Student: The target is an EF-hand domain-containing protein from Chryseobacterium: MKRMIITSLFLITACKEEKKEIQPQAPQESVSQKTETGISENKRDESGEAKKWLEKSIENYFKADLGNLDEEMQKITTKEYYDYKTDAMNVDMDVDGSLTLKEFQNKWKNKFDVRKAGINSGFLISGQDWEEIKVSKCEQVLESIPFSKPDPVMFIFDVILSDKKLKSEYPVEIEVIKQNDSFLIANVSQE

The starting design is a 90-residue minibinder: MSIMKELKIYLKEVRPSKSAQGEPELAEEFKALAEVFMLMKEVVKKGDEESLEELKEFIKENKGSLEKLKDAMTSKKYQALFKFLESLIQ

This is the structural model for those sequences.
Amino acid sequence: MKRMIITSLFLITACKEEKKEIQPQAPQESVSQKTETGISENKRDESGEAKKWLEKSIENYFKADLGNLDEEMQKITTKEYYDYKTDAMNVDMDVDGSLTLKEFQNKWKNKFDVRKAGINSGFLISGQDWEEIKVSKCEQVLESIPFSKPDPVMFIFDVILSDKKLKSEYPVEIEVIKQNDSFLIANVSQE
Amino acid sequence: MSIMKELKIYLKEVRPSKSAQGEPELAEEFKALAEVFMLMKEVVKKGDEESLEELKEFIKENKGSLEKLKDAMTSKKYQALFKFLESLIQ
């Protein structure tokens, strides 16, 4: 069963309007005075825009050249998540800046669910390979309350990434925030 | 270094596929690929010519197995990896 946000659409359909009142009063002032368009662009448009941004960002990420994937991840994620995921990717690599598993868990356990970090896996998918990734599902989770109490413009999506050539699917849950009029991924729950 | 930078990219972004590792007809070939990844890690860790030559020698000795994987694994990531490995032994 899909959950949907019920946008607070406010009633401004009285109208007139037109009206009989053959008079110009309503349209000009009445309808414009409470432009439904302005009101209806609040929560619904932000959620829809976050969804479109997320779908585009994911597909662009998987189209990037292999050597640019890190930069693309950094562009579309919060700095905290980027640092966390970079640490997760490098666990037990025994190279400059890498953490052991225990160090990783201790560093991040109070900020993320480290069981869902996708340890040693790439960003977004827990598989090790892909040929062509498409977003086959991206639905907002409406009745989930974020674990933390962050910015009120946070959106959580149930996402399925599909690779039809490799016949793989990757269900992930993605948290998107709006910061400074831009969207960023703040968390990805990977297995 | 260009080689060192590329090694770090491939170690970060390319890992053996779990589903492909279960393919019995390619089991020996995937063992060779796993050893390539181990040797790549040693080159990054040590940063010396000896570890790089060990990697190059192993690639040469296992060229047939790696070419069989290259033919079987058509993904963008693996094709890029195999082209890089070929470039190391020119």

Where do they meet?

Tutor: Binder helix 1 lies against target L66 to D70, and the following loop reaches target M89 and N120. Helix 2 meets target M93 and D94, while helix 4 sits by target A64 and D129 to E131. All structures and binding changes here are computed, not measured. Each round edits the working design, the best binder so far.

Student: Which way does predicted affinity move with K12H/K76R/A80S?

Tutor: Downward. Beforehand, K12 in helix 1 forms a salt bridge with target D70; in helix 4, K76 hydrogen-bonds to target A64's backbone and A80 grazes target L66. The variant has no reliable placement, so contacts cannot explain the decline.

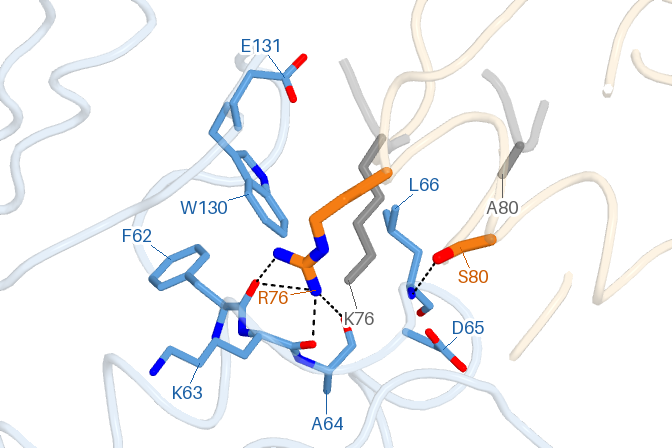
K76R/A80S near target A64, D65 and L66, with old side chains gray, new ones orange and target residues blue. In every panel, a dashed line is a polar contact in that particular model; the text counts only contacts that most of the models share.

Student: Is modelled binding better after R15K/K45A/K76E, or not?

Tutor: It's worse. Loop residue R15 ordinarily bonds to the backbones of target M89 and N120, and K45 in helix 2 pairs with target D94. The new arrangement is uncertain, but losing positive charge may suit this acidic site poorly.

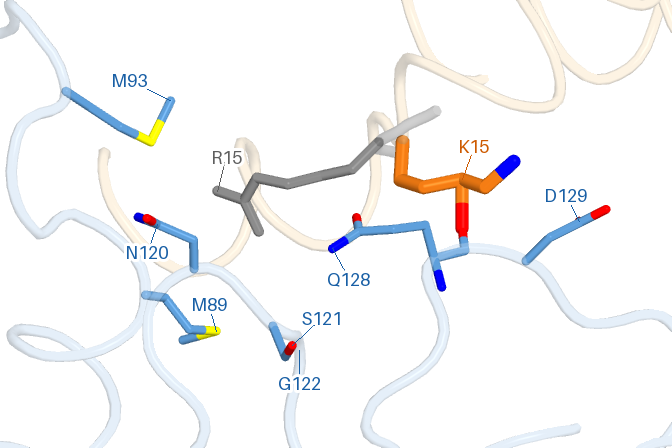
R15K near target M89, N120 and Q128.

Student: Should I expect L11Y/K12R/E13W to boost binding?

Tutor: No, expect a decline. These helix 1 positions start beside target M93, D70 and L66, respectively. Larger side chains could crowd the interface, though no dependable structure confirms it.

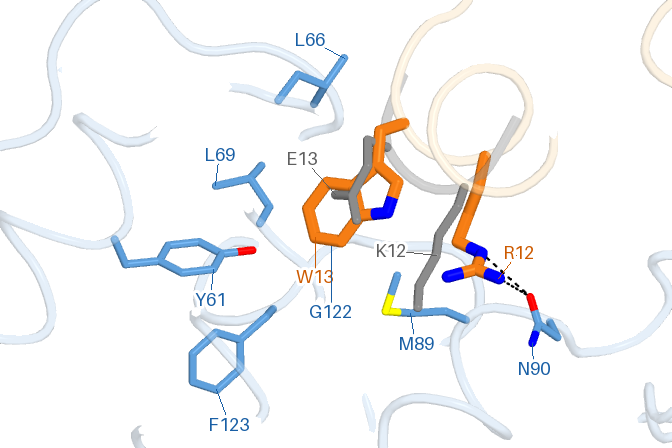
K12R/E13W near target L66, L69 and M89.

Student: Where does I9R/Y10F/Y78S take predicted affinity?

Tutor: Downward. I9, Y10 and Y78 originally rest against target G67, L66 and D129, respectively. The edits add a charge, remove a hydroxyl and drop a ring, and the resulting contacts are unresolved.

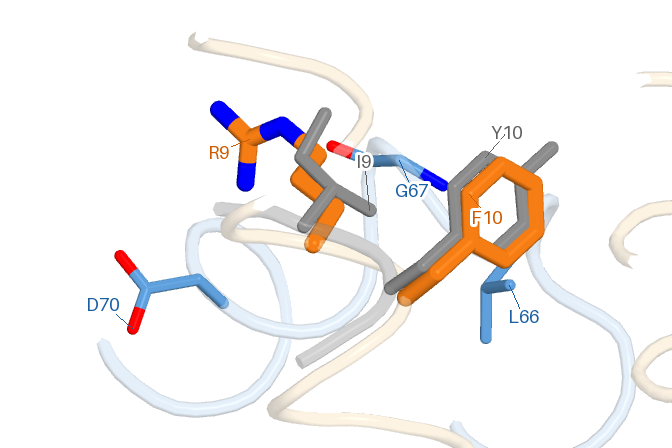
I9R/Y10F laid onto the earlier pose, beside target L66, G67 and D70.

Student: Is binding predicted to be better after E13D/R15Y/K45G?

Tutor: No, worse. Aspartate shortens the side chain lying against target L66 and L69, tyrosine replaces arginine's several hydrogen-bond donors, and glycine cannot pair with target D94. Any could matter, as the variant's placement is unclear.

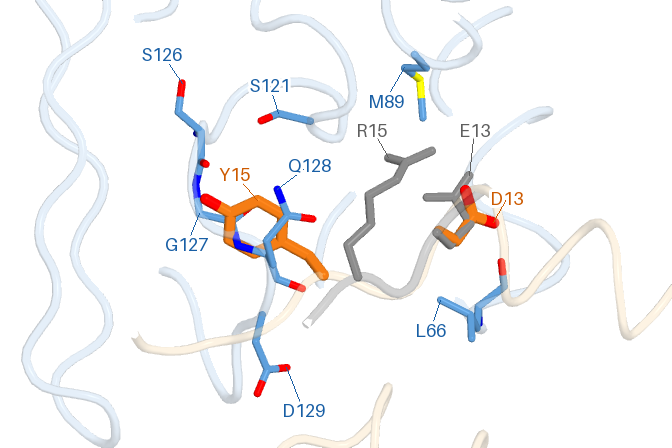
E13D/R15Y laid onto the earlier pose, near target L66, M89 and Q128.

Student: Should I expect a boost from E6K/K8M/I9S?

Tutor: Yes, a boost is likely, and this becomes the working design. Where I9 only leaned on target G67, S9 also hydrogen-bonds to the backbones of target L66, L69 and D70. A small hydroxyl side chain plausibly lets helix 1 settle closer. K6 and M8 make faint new contacts, so credit cannot be separated. The binder shifts, giving up helix 2's contacts with target M93 and D94.

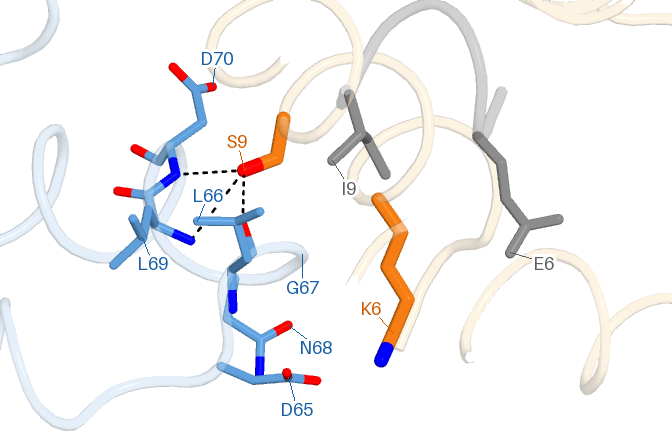
E6K/I9S beside target D65 through D70.

Student: Which direction does computed affinity move with K12H alone?

Tutor: Upward, so it is kept. K12 pairs with target D70 and bonds to target Y82 and T86. H12 instead hydrogen-bonds to target D70 and N90, still touching target M89 as the binder shifts. Its compact ring may bridge these polar groups better than flexible lysine.

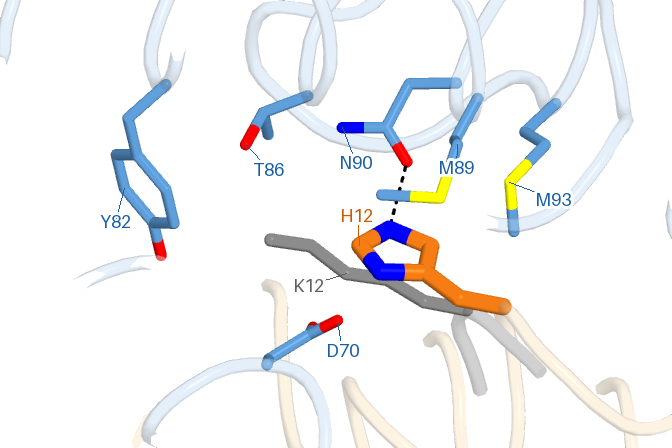
K12H among target D70, M89 and N90.

Student: Is modelled binding better after K5Q/Y10A/K45E, or not?

Tutor: It's much worse. K5 only brushes the target, but Y10 covers target L66 and G67, which alanine could hardly do. E45 might also repel target D94 and D96. Without a trustworthy pose, both remain guesses.

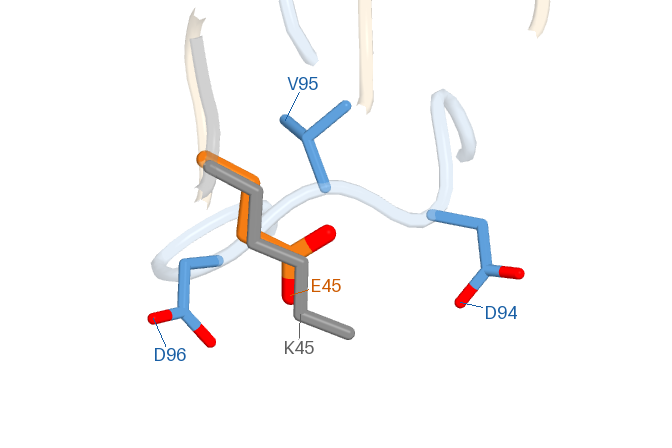
K45E laid onto the earlier pose, by target D94, V95 and D96.

Student: Should I expect K5E/S19Y/K76R to strengthen binding?

Tutor: Yes, that is the prediction, and all three carry forward. K76 by now bonds to target E131's backbone; R76 adds the backbones of target F62 and A64 and lies against target W130. Arginine's branched tip can serve several carbonyls, making it the likeliest contributor, since E5 hardly reaches the target and loop residue Y19 has no lasting contact.

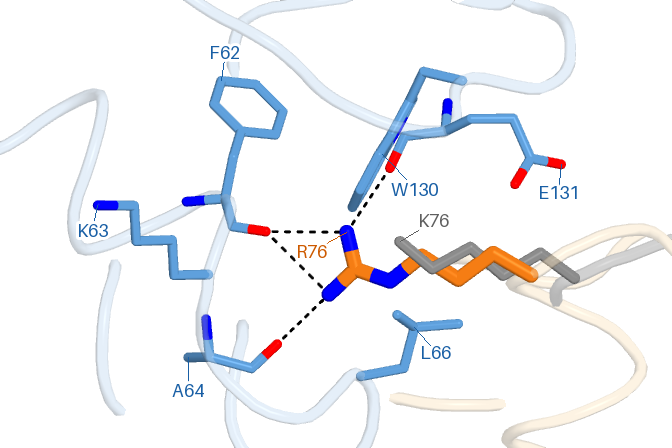
K76R among target F62, A64, W130 and E131.

Student: Which way does predicted affinity go with R15A/K45Q/R76M?

Tutor: Sharply downward. A15 loses target N120, and Q45 trades the salt bridge with target D94 for a hydrogen bond to target D96. In the shifted pose, M76 still touches target W130 and E131 but loses the hydrogen bonds, suggesting that packing alone is insufficient.

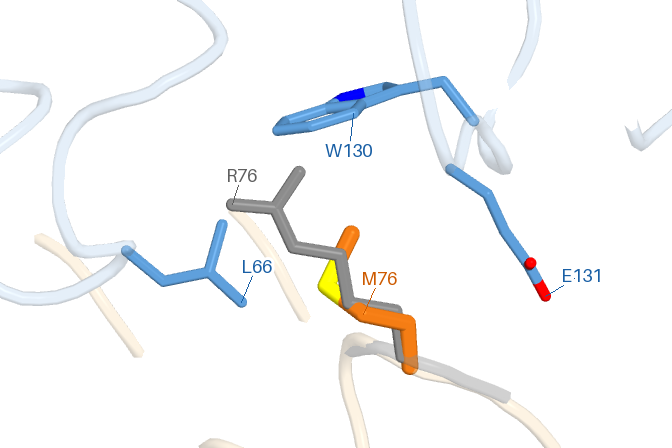
R76M near target W130 and E131, with the old binder laid onto the new pose.

Student: Is computed binding better after M1G/S17E/A80S?

Tutor: Better, yes, and this is the new working design. G1 swaps methionine's packing for a backbone hydrogen bond to target E71. S80 bonds to target D65, which alanine's methyl cannot do, and rests on target L66. Loop position 17 stays out of contact. The working design now holds all three edits that lost together in round one, so context evidently matters.

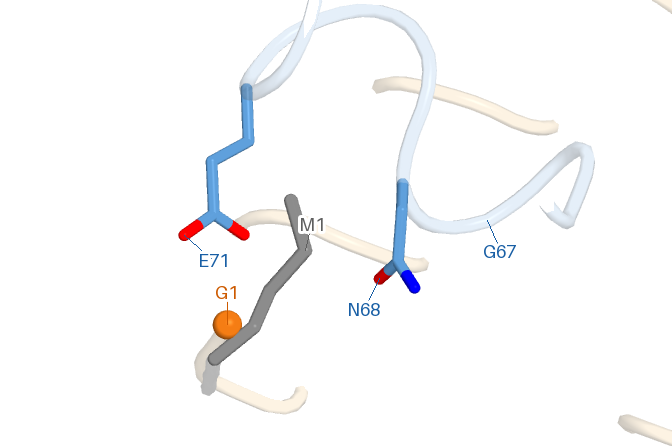
M1G near target G67, N68 and E71.

Student: Should I expect E13V/K41R/R76K to boost binding?

Tutor: No, expect a decline. The binder shifts, position 13 moves from target L69 to L66, and R41 only skims target V95, where K41 packed. K76 keeps the charge but no steady contact, suggesting that arginine's shape matters.

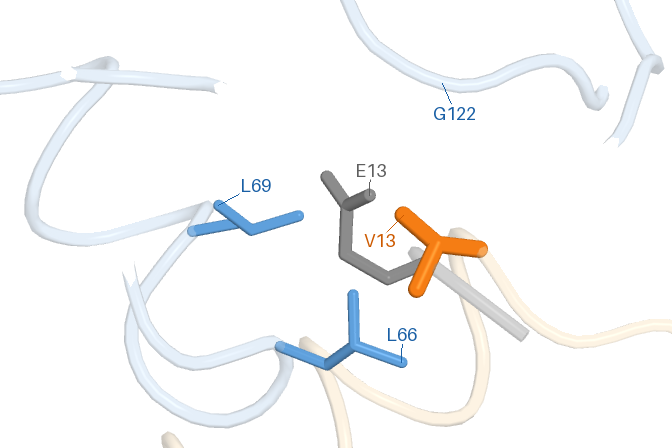
E13V near target L66 and L69, with the old binder laid onto the new pose.

Student: Where does modelled affinity move with G1N/R15H/R76I?

Tutor: Downward. N1 bonds to target N68 as well as E71, but H15 loses the backbone bonds to target M89 and N120, and I76 disengages. Losing both arginines probably outweighs the gain.

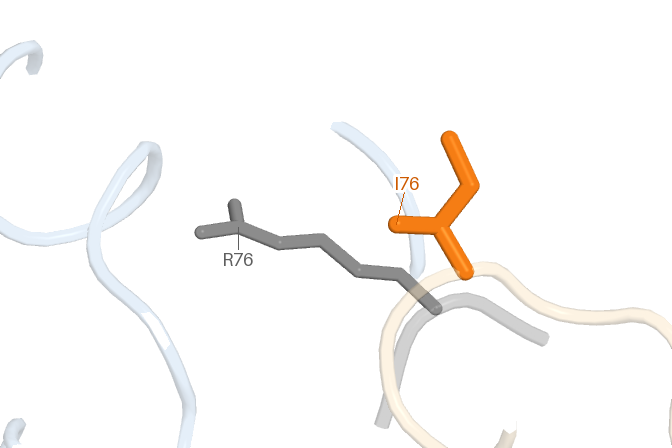
R76I, with the old binder laid onto the new pose and no target residue near enough to draw.

Student: Is predicted binding better after S9T/R15Y/R76L, or not?

Tutor: It's far worse. T9 touches target L66 but loses serine's hydrogen bonds, perhaps because its extra methyl fits poorly. Y15 moves onto target D129, L76 loses contact, and the binder's shift breaks H12's bond to target D70.

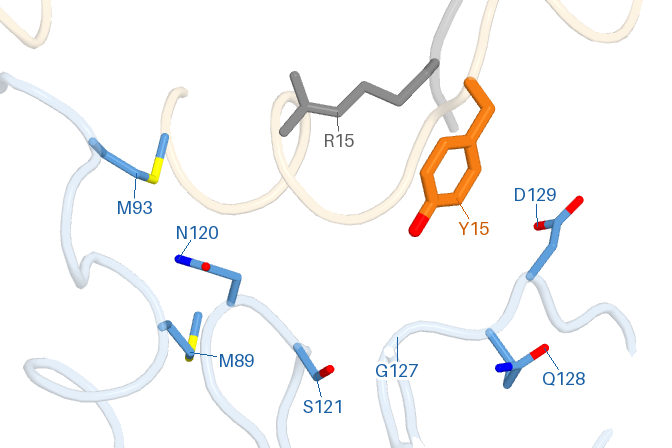
R15Y near target M89, N120 and D129.

Student: Should I expect a gain from Y10L/L11R/R76Y?

Tutor: No, expect a steep decline. The edits remove the ring over target L66, put charge where L11 meets hydrophobic target M93, and replace R76's carbonyl-binding tip. The complex is too uncertain to apportion blame.

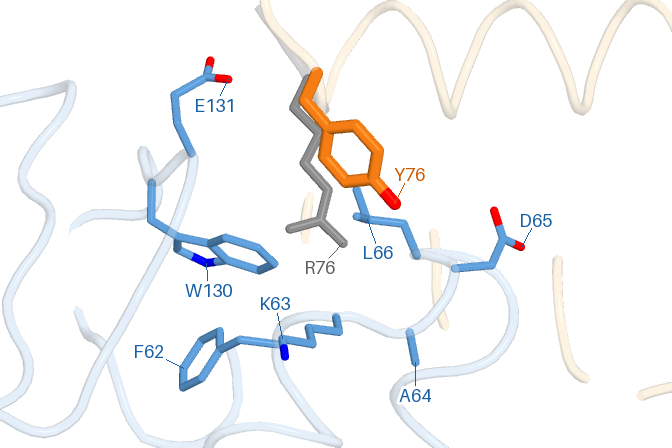
R76Y laid onto the earlier pose, near target F62, A64 and W130.

Student: Which direction does predicted affinity move with K18P?

Tutor: Nowhere much, and the working design keeps K18. Proline drops this loop's contact with target Q128, while binder Y19 gains a hydrogen bond to target D129, possibly compensating.

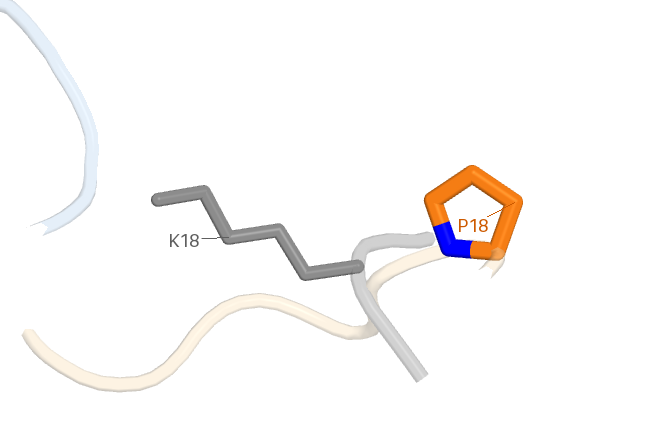
K18P, with the old binder laid onto the new pose and no target residue within drawing range.

Student: Is modelled binding better after Y10F/E13G/K18L?

Tutor: No, much worse. The original residues lie against target L66, L69 and Q128, respectively, and the variant cannot be placed reliably. Glycine may loosen helix 1, though Y10's missing hydroxyl could also matter.

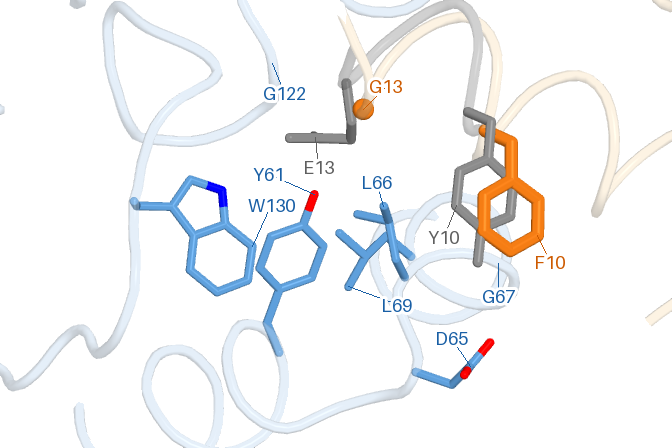
Y10F/E13G near target L66, G67 and L69.

Student: Should I expect L11V/K18Y/K41Y to boost binding?

Tutor: No, expect a large drop. Y18 adds a hydrogen bond to target Q128, and Y41 reaches target F10 as well as V95. However, the shorter V11 loses target M93, and the shifted binder loses R76's packing against target E131 and S80's against target L66. The new contacts may cost more useful ones.

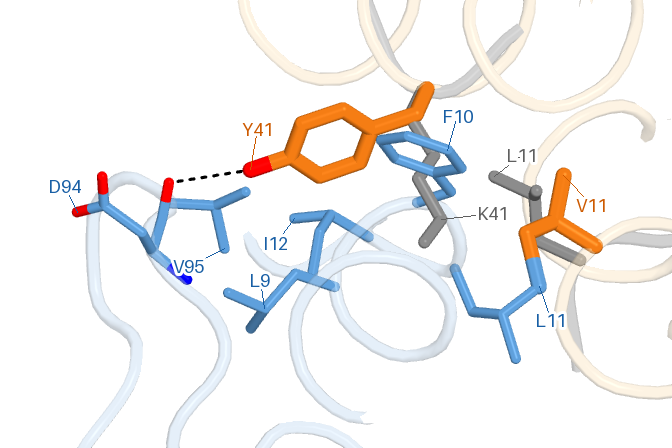
L11V/K41Y with target F10 and V95, the old binder laid onto the new pose.

Student: Which design comes out best?

Tutor: The one from round eleven, carrying M1G/K5E/E6K/K8M/I9S/K12H/S17E/S19Y/K76R/A80S. It has a confidently modelled interface and is predicted to bind far better than the start: GSIMEKLMSYLHEVRPEKYAQGEPELAEEFKALAEVFMLMKEVVKKGDEESLEELKEFIKENKGSLEKLKDAMTSRKYQSLFKFLESLIQ

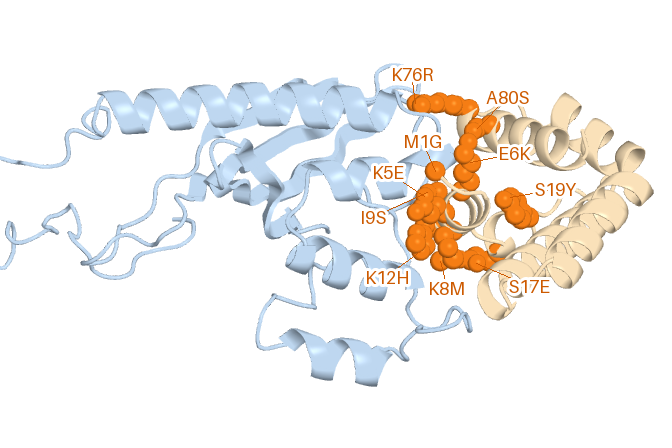
The final complex, target pale blue and binder pale orange, with side chains that differ from the start as orange spheres.

Student: So what does this target want?

Tutor: The predictions favor hydrogen-bond donors that fit its exposed backbone and polar side chains: a small S9 against target G67 and D70, H12 between target D70 and N90, R15 at target M89 and N120, and R76 at target F62, A64 and E131. Around these, Y10 covers target L66, L11 meets target M93, S80 bonds to target D65, and K45 pairs with target D94.

They disfavor variants that replace either arginine, even with lysine, or alter binder positions 10, 11, 13 or 45. Only K12H shows a gain in isolation, so the other preferences are inferences from combined edits.